Scientist: The target is a DUF5615 domain-containing protein from Chloroflexota, possibly one domain of a longer chain. Its sequence is: MSLRLYLDDCAFSHVLRRLLREAGHDVETPADVVPPLTGKTDLAHWLHAKAVGRVILTRNPKDFEALHTQDPVHSGVLAIDLDNDPTRDMHHRDVVRAIANLEATGVTIAGGFWSLNSYRW
The binder is a nanobody, numbered straight along the chain rather than by an antibody scheme, and it starts as: EVQLVESGGGVVQPGGSLRLSCAASGSISRIIGTAWYRQAPGKQRELVALIESDGRITSADSVKGRFTISRVNAKDTVYLQMNSLRPEDTALYYCYMVVLRRGLWADYWGQGTLVTVSS

A model of the two together, with the target as the first chain:
Amino acid sequence: MSLRLYLDDCAFSHVLRRLLREAGHDVETPADVVPPLTGKTDLAHWLHAKAVGRVILTRNPKDFEALHTQDPVHSGVLAIDLDNDPTRDMHHRDVVRAIANLEATGVTIAGGFWSLNSYRW
Amino acid sequence: EVQLVESGGGVVQPGGSLRLSCAASGSISRIIGTAWYRQAPGKQRELVALIESDGRITSADSVKGRFTISRVNAKDTVYLQMNSLRPEDTALYYCYMVVLRRGLWADYWGQGTLVTVSS
């Protein structure tokens, strides 16, 4: 299974990017864009990801959920939320597994706002 | 229906100027954001400049100081002013626009405008 992902600034990690690519995903980060979008607004990331047909992976669920509510036509949003219990926060391998679990459900990812925390199994 | 009408391309000598325009035809409430992308033969499409609803601008380092993106909301039009053109600016230029229409966001691509810079 593979997705074309766009990691926002809050989701970026060298380790996470490597693990996602090892799982077969096509990963773009803000630093990979020409010109770089590092440090730019959520709207800039939104516009770019829509333009290039990439699924957004974010650790900022509130701001991207608000964008999704305004604009439900996109390639999909995958959100990582903090747990009320910090010992339950998702590590990078948990993120990769949650994406695989979401894909295994057979849902259409495009147009959806998906909490990866719900796919931890 | 909404269409993007792109114009302003052509053939110019190095050092010349062109002004690309991208106008939303049809009924829209406002422009949410616009980006210009370009694609040279055999290369990947790359972002040239982006303007957000609040007026924030992002431009490629290769075009900073030479290209200026601007918006005229009353005309539903975005412009790319290209000065000091170089042969490496030769490409097909595409407008990407997100608009508010009938209470919903919708996105559109232009058909592309060829810019050729040759000595």
How does this starting design sit on the target?

Colleague: That can't be said with confidence. The model doesn't settle on a trustworthy placement, so there are no starting contacts to read. Nothing here comes from the bench: the structures are predicted, and each mutation is judged by how sure the structure predictor is of the interface. Whether any of these nanobodies really binds is unknown.

Scientist: The first candidate is I57A, in CDR2. With no reliable starting pose, Ile57 has no contacts to describe. If I57A went into the binder, would the complex with the target be more or less stable?

Colleague: More stable, by prediction, and plainly so. I57A is carried forward as the incumbent. Yet Ala57 makes no steady contact with the target, so the contacts don't explain the gain. What changes is that the pose can now be read.

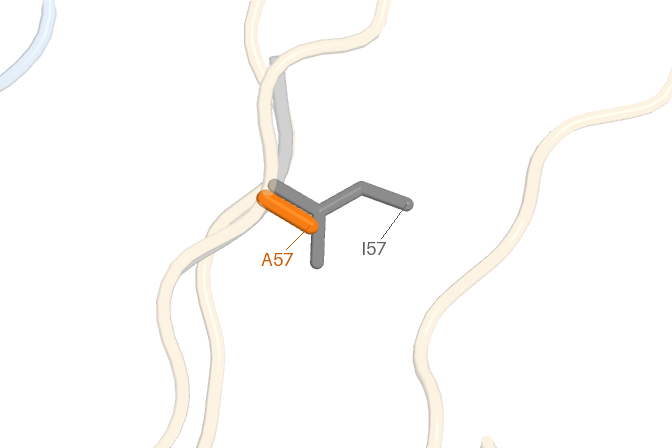
Close-up of I57A, with the old side chain in gray and the new one in orange; no target residue is close enough to be drawn. These views use one predicted model apiece and draw its polar contacts as dashes; the discussion ignores those that don't recur across predictions.

Scientist: Next is E52N, also in CDR2. In the incumbent, the binder's Glu52 hydrogen-bonds to the target's Thr41, in a loop, and rests against it. Is the E52N variant a poorer binder than the incumbent?

Colleague: Yes, a poorer binder, according to the prediction, so Glu52 stays. The model loses its confident placement. Asn is shorter and uncharged, and probably can't replace what Glu does beside Thr41.

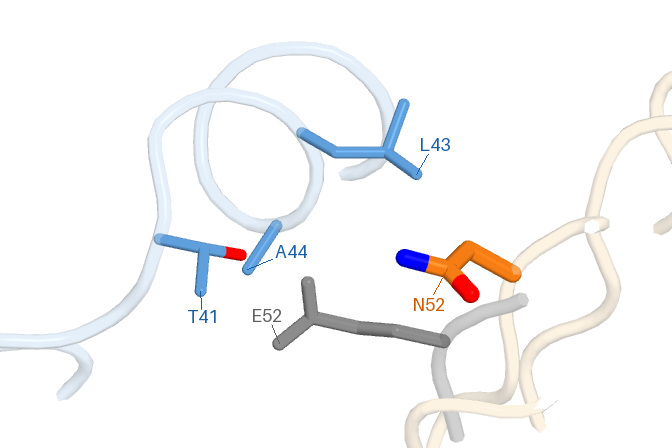
Close-up of E52N, with the target's Thr41, Leu43 and Ala44.

Scientist: Then I32H, in CDR1. Ile32 lies against the target's Leu43, on a helix. Is it true that I32H would leave binding unaffected?

Colleague: No, binding is predicted to drop, and by a large margin. The incumbent is unchanged, and the variant has no dependable pose. The likely reason is polarity: His is a poor substitute for a greasy side chain facing a leucine.

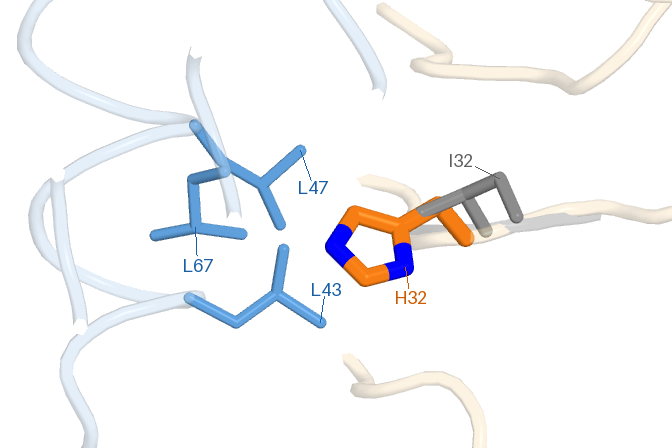
Close-up of I32H, the variant laid onto the earlier design's pose, with the target's Leu43, Leu47 and Leu67.

Scientist: The next candidate is a pair, E52R/S59D. Glu52 still holds Thr41, while Ser59, nearby in CDR2, only grazes the target's Pro35. Would the complex be more or less stable?

Colleague: Much less stable, the model predicts, and neither mutation is kept. No reliable interface remains to inspect. The pair can't be split, though E52N alone also did worse, which fits a need for Glu at 52.

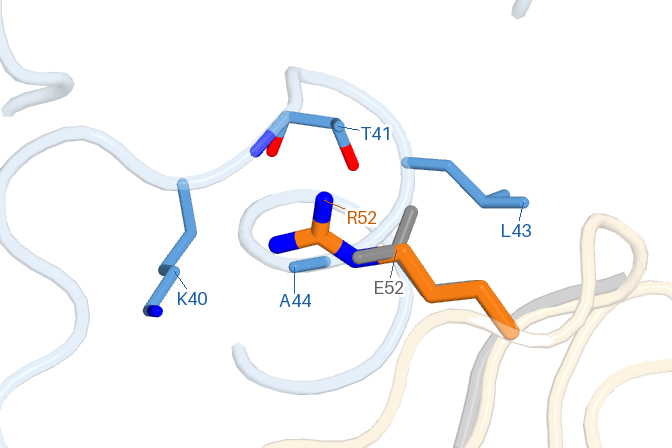
Close-up of E52R, the variant laid onto the earlier design's pose, with the target's Lys40, Thr41, Leu43 and Ala44.

Scientist: On to CDR3 with V98G. Val98 sits against the target's Leu47, on a helix. Is this variant a poorer binder than the incumbent?

Colleague: Yes, a far poorer one in the prediction, so Val98 stays. The pose is no longer trustworthy. Gly has no side chain to cover Leu47, which probably matters here.

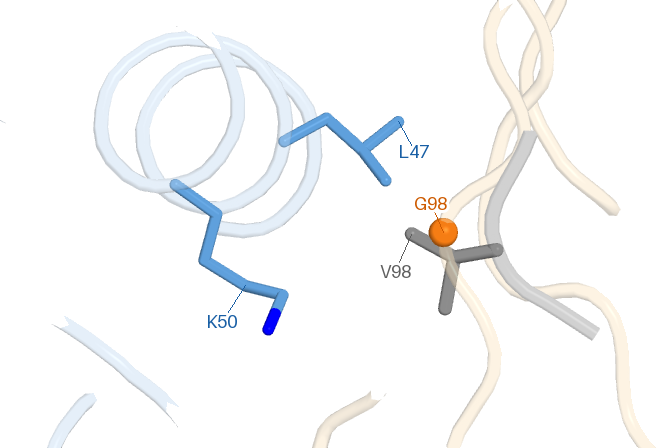
Close-up of V98G, the variant laid onto the earlier design's pose, with the target's Leu47 and Lys50.

Scientist: Same position, other direction: V98I, where Val98 touches Leu47. Would binding be unaffected?

Colleague: No, binding is predicted to rise, and V98I joins the incumbent. Ile98 reaches Lys50 as well as Leu47, and the binder's Tyr96 now also meets the target's Leu47. One backbone hydrogen bond disappears, between the binder's own Leu47 and the target's Val34. The extra hydrophobic bulk of Ile probably outweighs that loss.

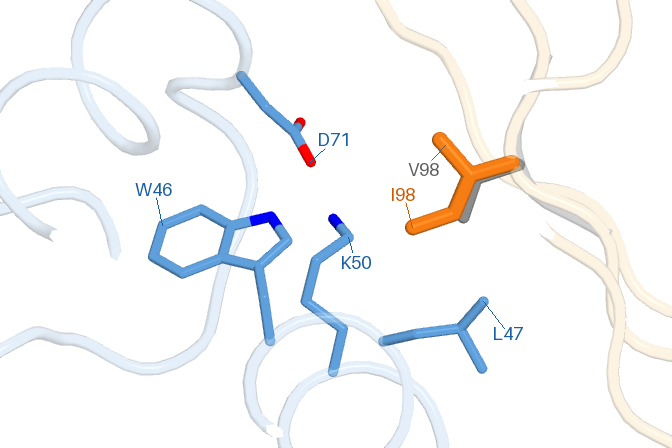
Close-up of V98I, with the target's Trp46, Leu47, Lys50 and Asp71.

Scientist: Does still more bulk help? I98W replaces the Ile that now touches Leu47 and Lys50. Is the complex more or less stable?

Colleague: Far less stable, as predicted, and Ile98 stays. The model can't place this variant with confidence. Trp is perhaps simply too large for the space that Ile fills.

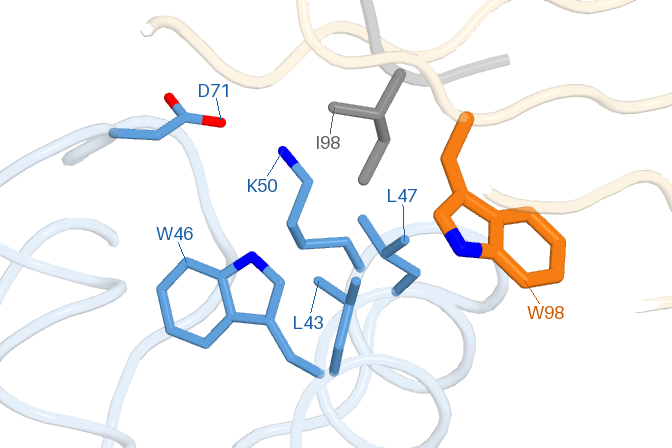
Close-up of I98W, with the target's Leu43, Trp46, Leu47, Lys50 and Asp71.

Scientist: Then G103T, further along CDR3. Gly103 uses its backbone to hydrogen-bond to the target's Gln70. Is the variant a poorer binder than the incumbent?

Colleague: No, it is predicted to be a better binder, and G103T is carried forward. The hydrogen bond goes, and Thr103 only brushes Gln70, but the neighbouring Leu104 now rests on Gln70. That new contact may compensate, though the contacts alone don't settle it.

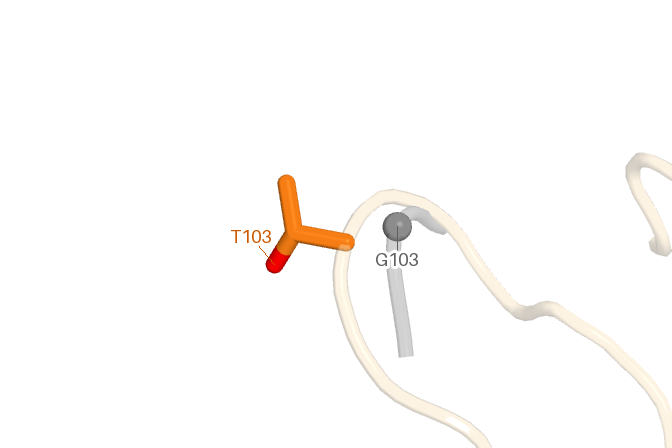
Close-up of G103T; no target residue is close enough to be drawn.

Scientist: D107F is next. Asp107, in CDR3, forms a salt bridge with the target's Lys50. Would binding be unaffected?

Colleague: No, binding is predicted to drop sharply, so Asp107 stays. The confident pose vanishes. Phe has no charge to pair with Lys50, the most likely reason for the fall.

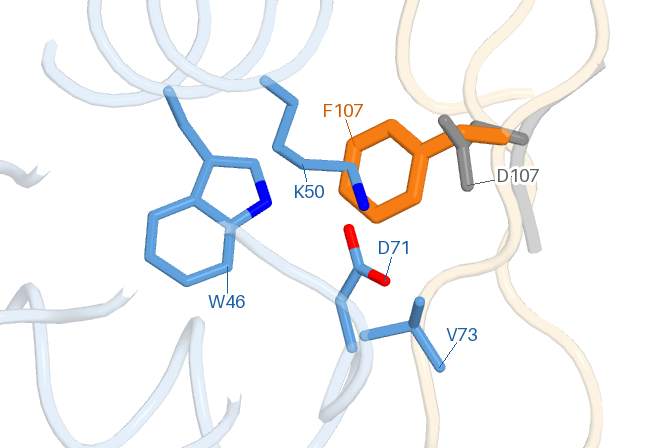
Close-up of D107F, the variant laid onto the earlier design's pose, with the target's Trp46, Lys50, Asp71 and Val73.

Scientist: Now a pair, G33P/D107I. Gly33, in CDR1, has only a marginal contact with the target's Leu47; Asp107 has its salt bridge to Lys50. More or less stable?

Colleague: Much less stable, on the model's reckoning, and the incumbent stands. Again no pose can be relied on. Losing the charge at 107 fits the D107F result, but the share owed to G33P can't be separated.

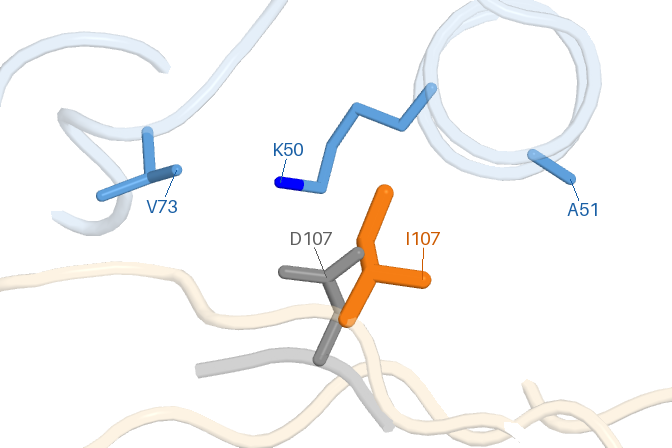
Close-up of D107I, the variant laid onto the earlier design's pose, with the target's Lys50, Ala51 and Val73.

Scientist: Another pair: T58I/I98V. Thr58, in CDR2, touches the target's Pro35 and Lys40, and Ile98 covers Leu47 and Lys50. Is this a poorer binder than the incumbent?

Colleague: Yes, much poorer by prediction, and neither mutation is kept. Ile58 actually gains a contact, with the target's Leu37. Val98, however, no longer reaches Lys50, and the binder's Tyr96 loses Leu47. The losses around 98 may outweigh the gain at 58, but the pair doesn't isolate either mutation.

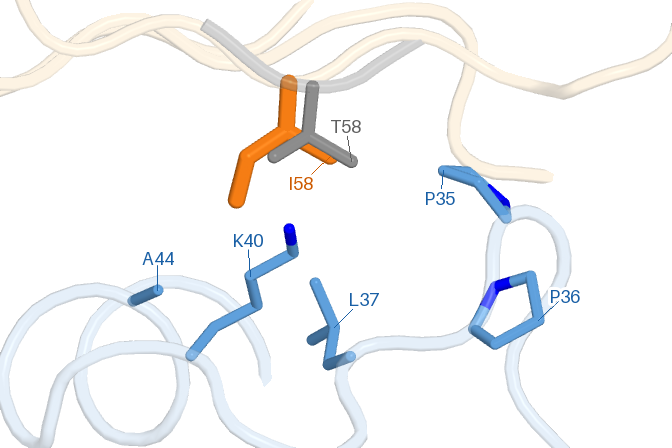
Close-up of T58I, with the target's Pro35, Pro36, Leu37, Lys40 and Ala44.

Scientist: I98T, then, on its own. Ile98 still touches Leu47 and Lys50. Would binding be unaffected?

Colleague: No, a large drop is predicted, and Ile98 remains. The model finds no placement it trusts. Thr is smaller and more polar than Ile, so it probably covers Leu47 less well.

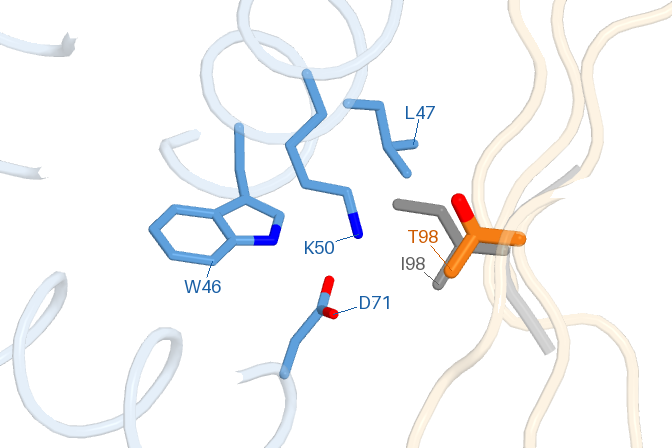
Close-up of I98T, with the target's Trp46, Leu47, Lys50 and Asp71.

Scientist: Back to CDR2 with T58S/S59G. Thr58 touches Pro35 and Lys40, and Ser59 just reaches Pro35. More or less stable?

Colleague: More stable, the prediction says, and both mutations enter the incumbent. Ser58 keeps Lys40 but gives up Pro35, Gly59 still only skims Pro35, and the binder's Arg56 now rests on Thr41. That last contact may help, but the two mutations came together, so neither can claim the gain.

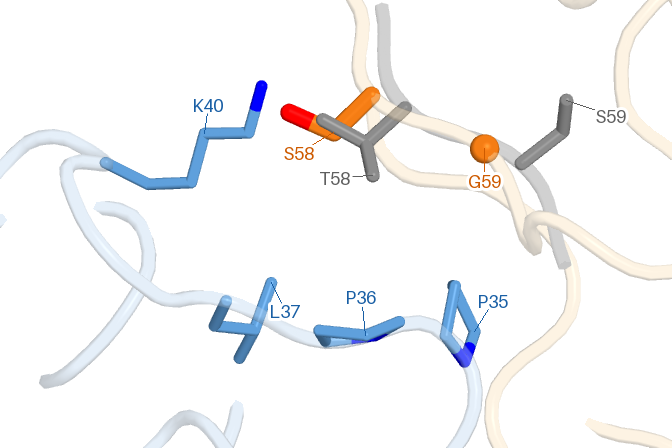
Close-up of T58S/S59G, with the target's Pro35, Pro36, Leu37 and Lys40.

Scientist: Y96K is next, in CDR3. Tyr96 lies across the target's Leu47, Lys50 and Ala51. Is the variant a poorer binder than the incumbent?

Colleague: Yes, far poorer, as modelled, so Tyr96 stays. No dependable pose survives. Lys gives up the aromatic ring and brings a positive charge close to Lys50, likely an unfavorable exchange.

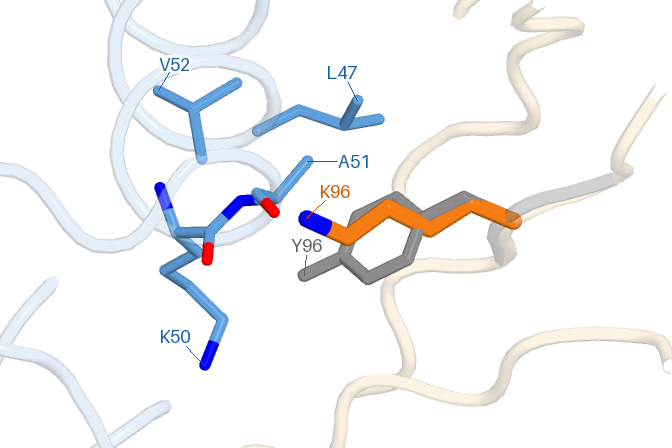
Close-up of Y96K, the variant laid onto the earlier design's pose, with the target's Leu47, Lys50, Ala51 and Val52.

Scientist: With Lys50 so near, what about an acid at 98? I98E replaces the Ile on Leu47 and Lys50. Would binding be unaffected?

Colleague: No, binding is predicted to fall steeply, and Ile98 stays. The placement is lost. An opposite charge near Lys50 apparently doesn't make up for putting a charged group where a greasy one met Leu47.

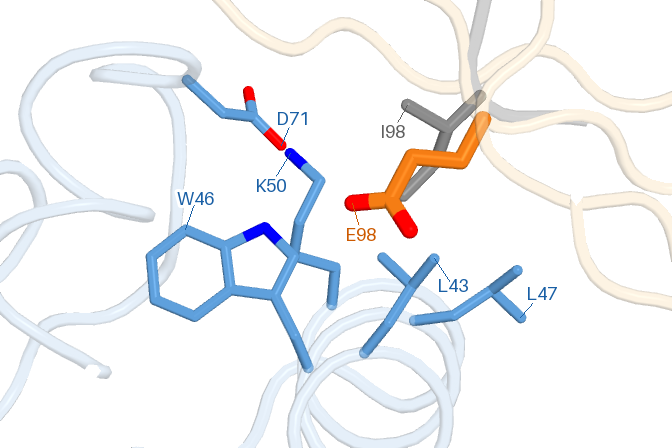
Close-up of I98E, the variant laid onto the earlier design's pose, with the target's Leu43, Trp46, Leu47, Lys50 and Asp71.

Scientist: G59E revisits a recent change. Gly59 has just a slight contact with Pro35. More or less stable?

Colleague: Less stable, by a plain margin in the prediction, so Gly59 stays. Glu59 touches Pro35 no more than Gly did, while the neighbouring Ser58 swaps its packing against Lys40 for a hydrogen bond to it. Those small shifts don't clearly explain the result.

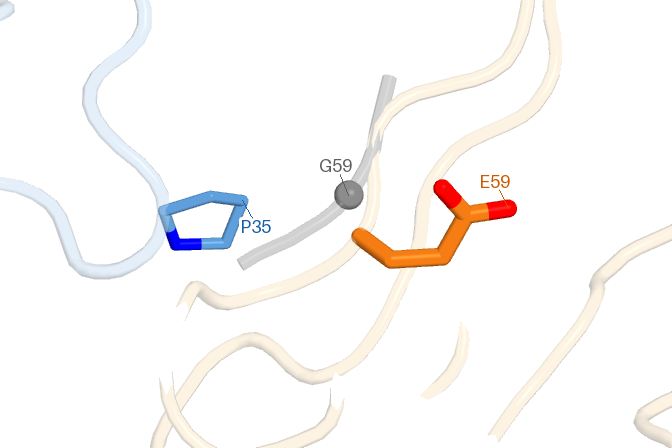
Close-up of G59E, with the target's Pro35.

Scientist: Then I98V/W105F, both in CDR3. Ile98 covers Leu47 and Lys50. Trp105 spans the target's Leu43, Leu67, Gln70 and Asp71, with a backbone-to-backbone hydrogen bond to Gln70. Is this a poorer binder than the incumbent?

Colleague: Yes, a much poorer one, the model predicts, and neither mutation is kept. Phe105 keeps the backbone bond, Gln70 and Asp71, but loses Leu43 and Leu67. Val98 loses Lys50, as does Tyr96, and Leu104 loses the target's Pro72. Smaller side chains at both positions probably cover less, though their shares can't be divided.

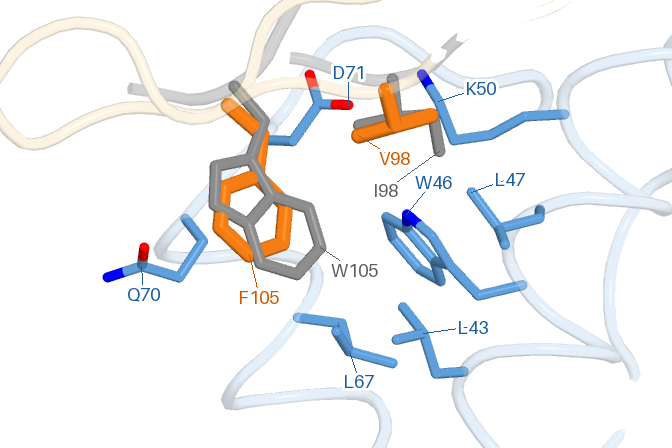
Close-up of I98V/W105F, with the target's Leu43, Trp46, Leu47, Lys50, Leu67, Gln70 and Asp71.

Scientist: And D54K/L100Q? Asp54, in CDR2, has no steady contact, and Leu100, in CDR3, barely reaches Gln70. Would binding be unaffected?

Colleague: No, binding is predicted to rise, and both mutations are carried forward. Neither Lys54 nor Gln100 makes a steady contact with the target, so the contacts give no reason, and the pair leaves the credit open.

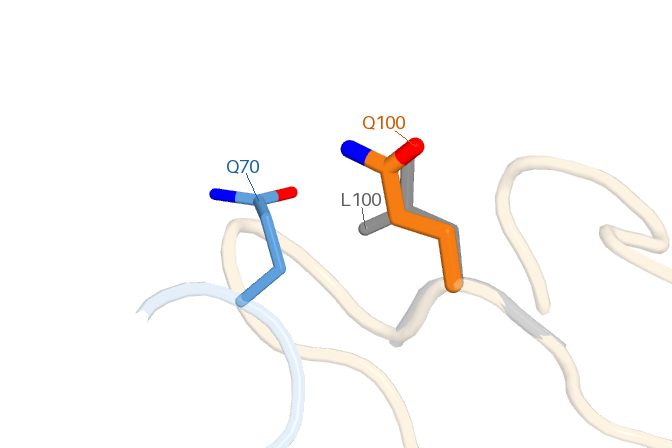
Close-up of L100Q, with the target's Gln70.

Scientist: Where does that leave the sequence?

Colleague: This last incumbent is the best overall, and is predicted to be far better than the start. It carries I57A, V98I, G103T, T58S, S59G, D54K and L100Q: EVQLVESGGGVVQPGGSLRLSCAASGSISRIIGTAWYRQAPGKQRELVALIESKGRASGADSVKGRFTISRVNAKDTVYLQMNSLRPEDTALYYCYMIVQRRTLWADYWGQGTLVTVSS

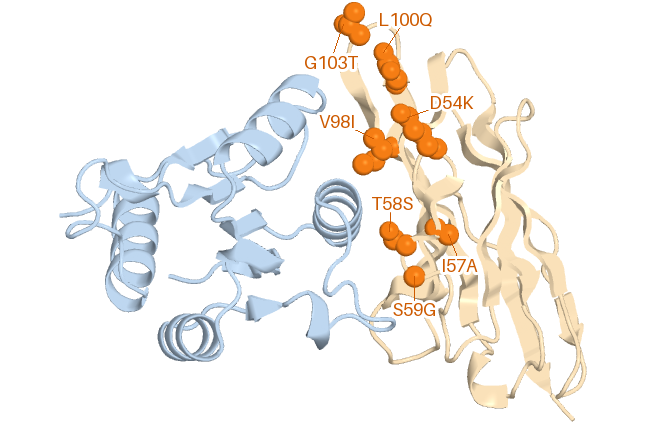
The whole final complex, with the target in pale blue, the binder in pale orange, and the side chains that differ from the start as orange spheres.

Scientist: So what does this target want from a binder?

Colleague: The predictions favor a greasy, close-fitting centre ringed by a few polar anchors. Position 98 is the best tested: Ile over the target's Leu47 and Lys50 beats Val, while Gly, Thr, Glu and Trp all do far worse. It wants a mid-sized hydrophobic, neither polar nor bulky. Nearby, Tyr96 should stay aromatic rather than become Lys, and Ile32 should stay hydrophobic against Leu43.

Scientist: And the anchors?

Colleague: Asp107 should keep its negative charge for Lys50; both uncharged replacements did far worse, one of them in a pair. Glu52 suits Thr41; Asn did worse alone, and Arg did far worse alongside S59D. Trp105 spans Leu43, Leu67, Gln70 and Asp71, so a large aromatic looks right, but W105F was only tried with I98V.

Scientist: What about the edges?

Colleague: At 58 and 59, small residues are favored as a pair, and Glu at 59 is best avoided. At 54, 57, 100 and 103, the favored changes add little or no direct contact, so they are worth keeping without a firm explanation. All of this is what the predictions favor, and only an experiment can show whether the nanobody binds.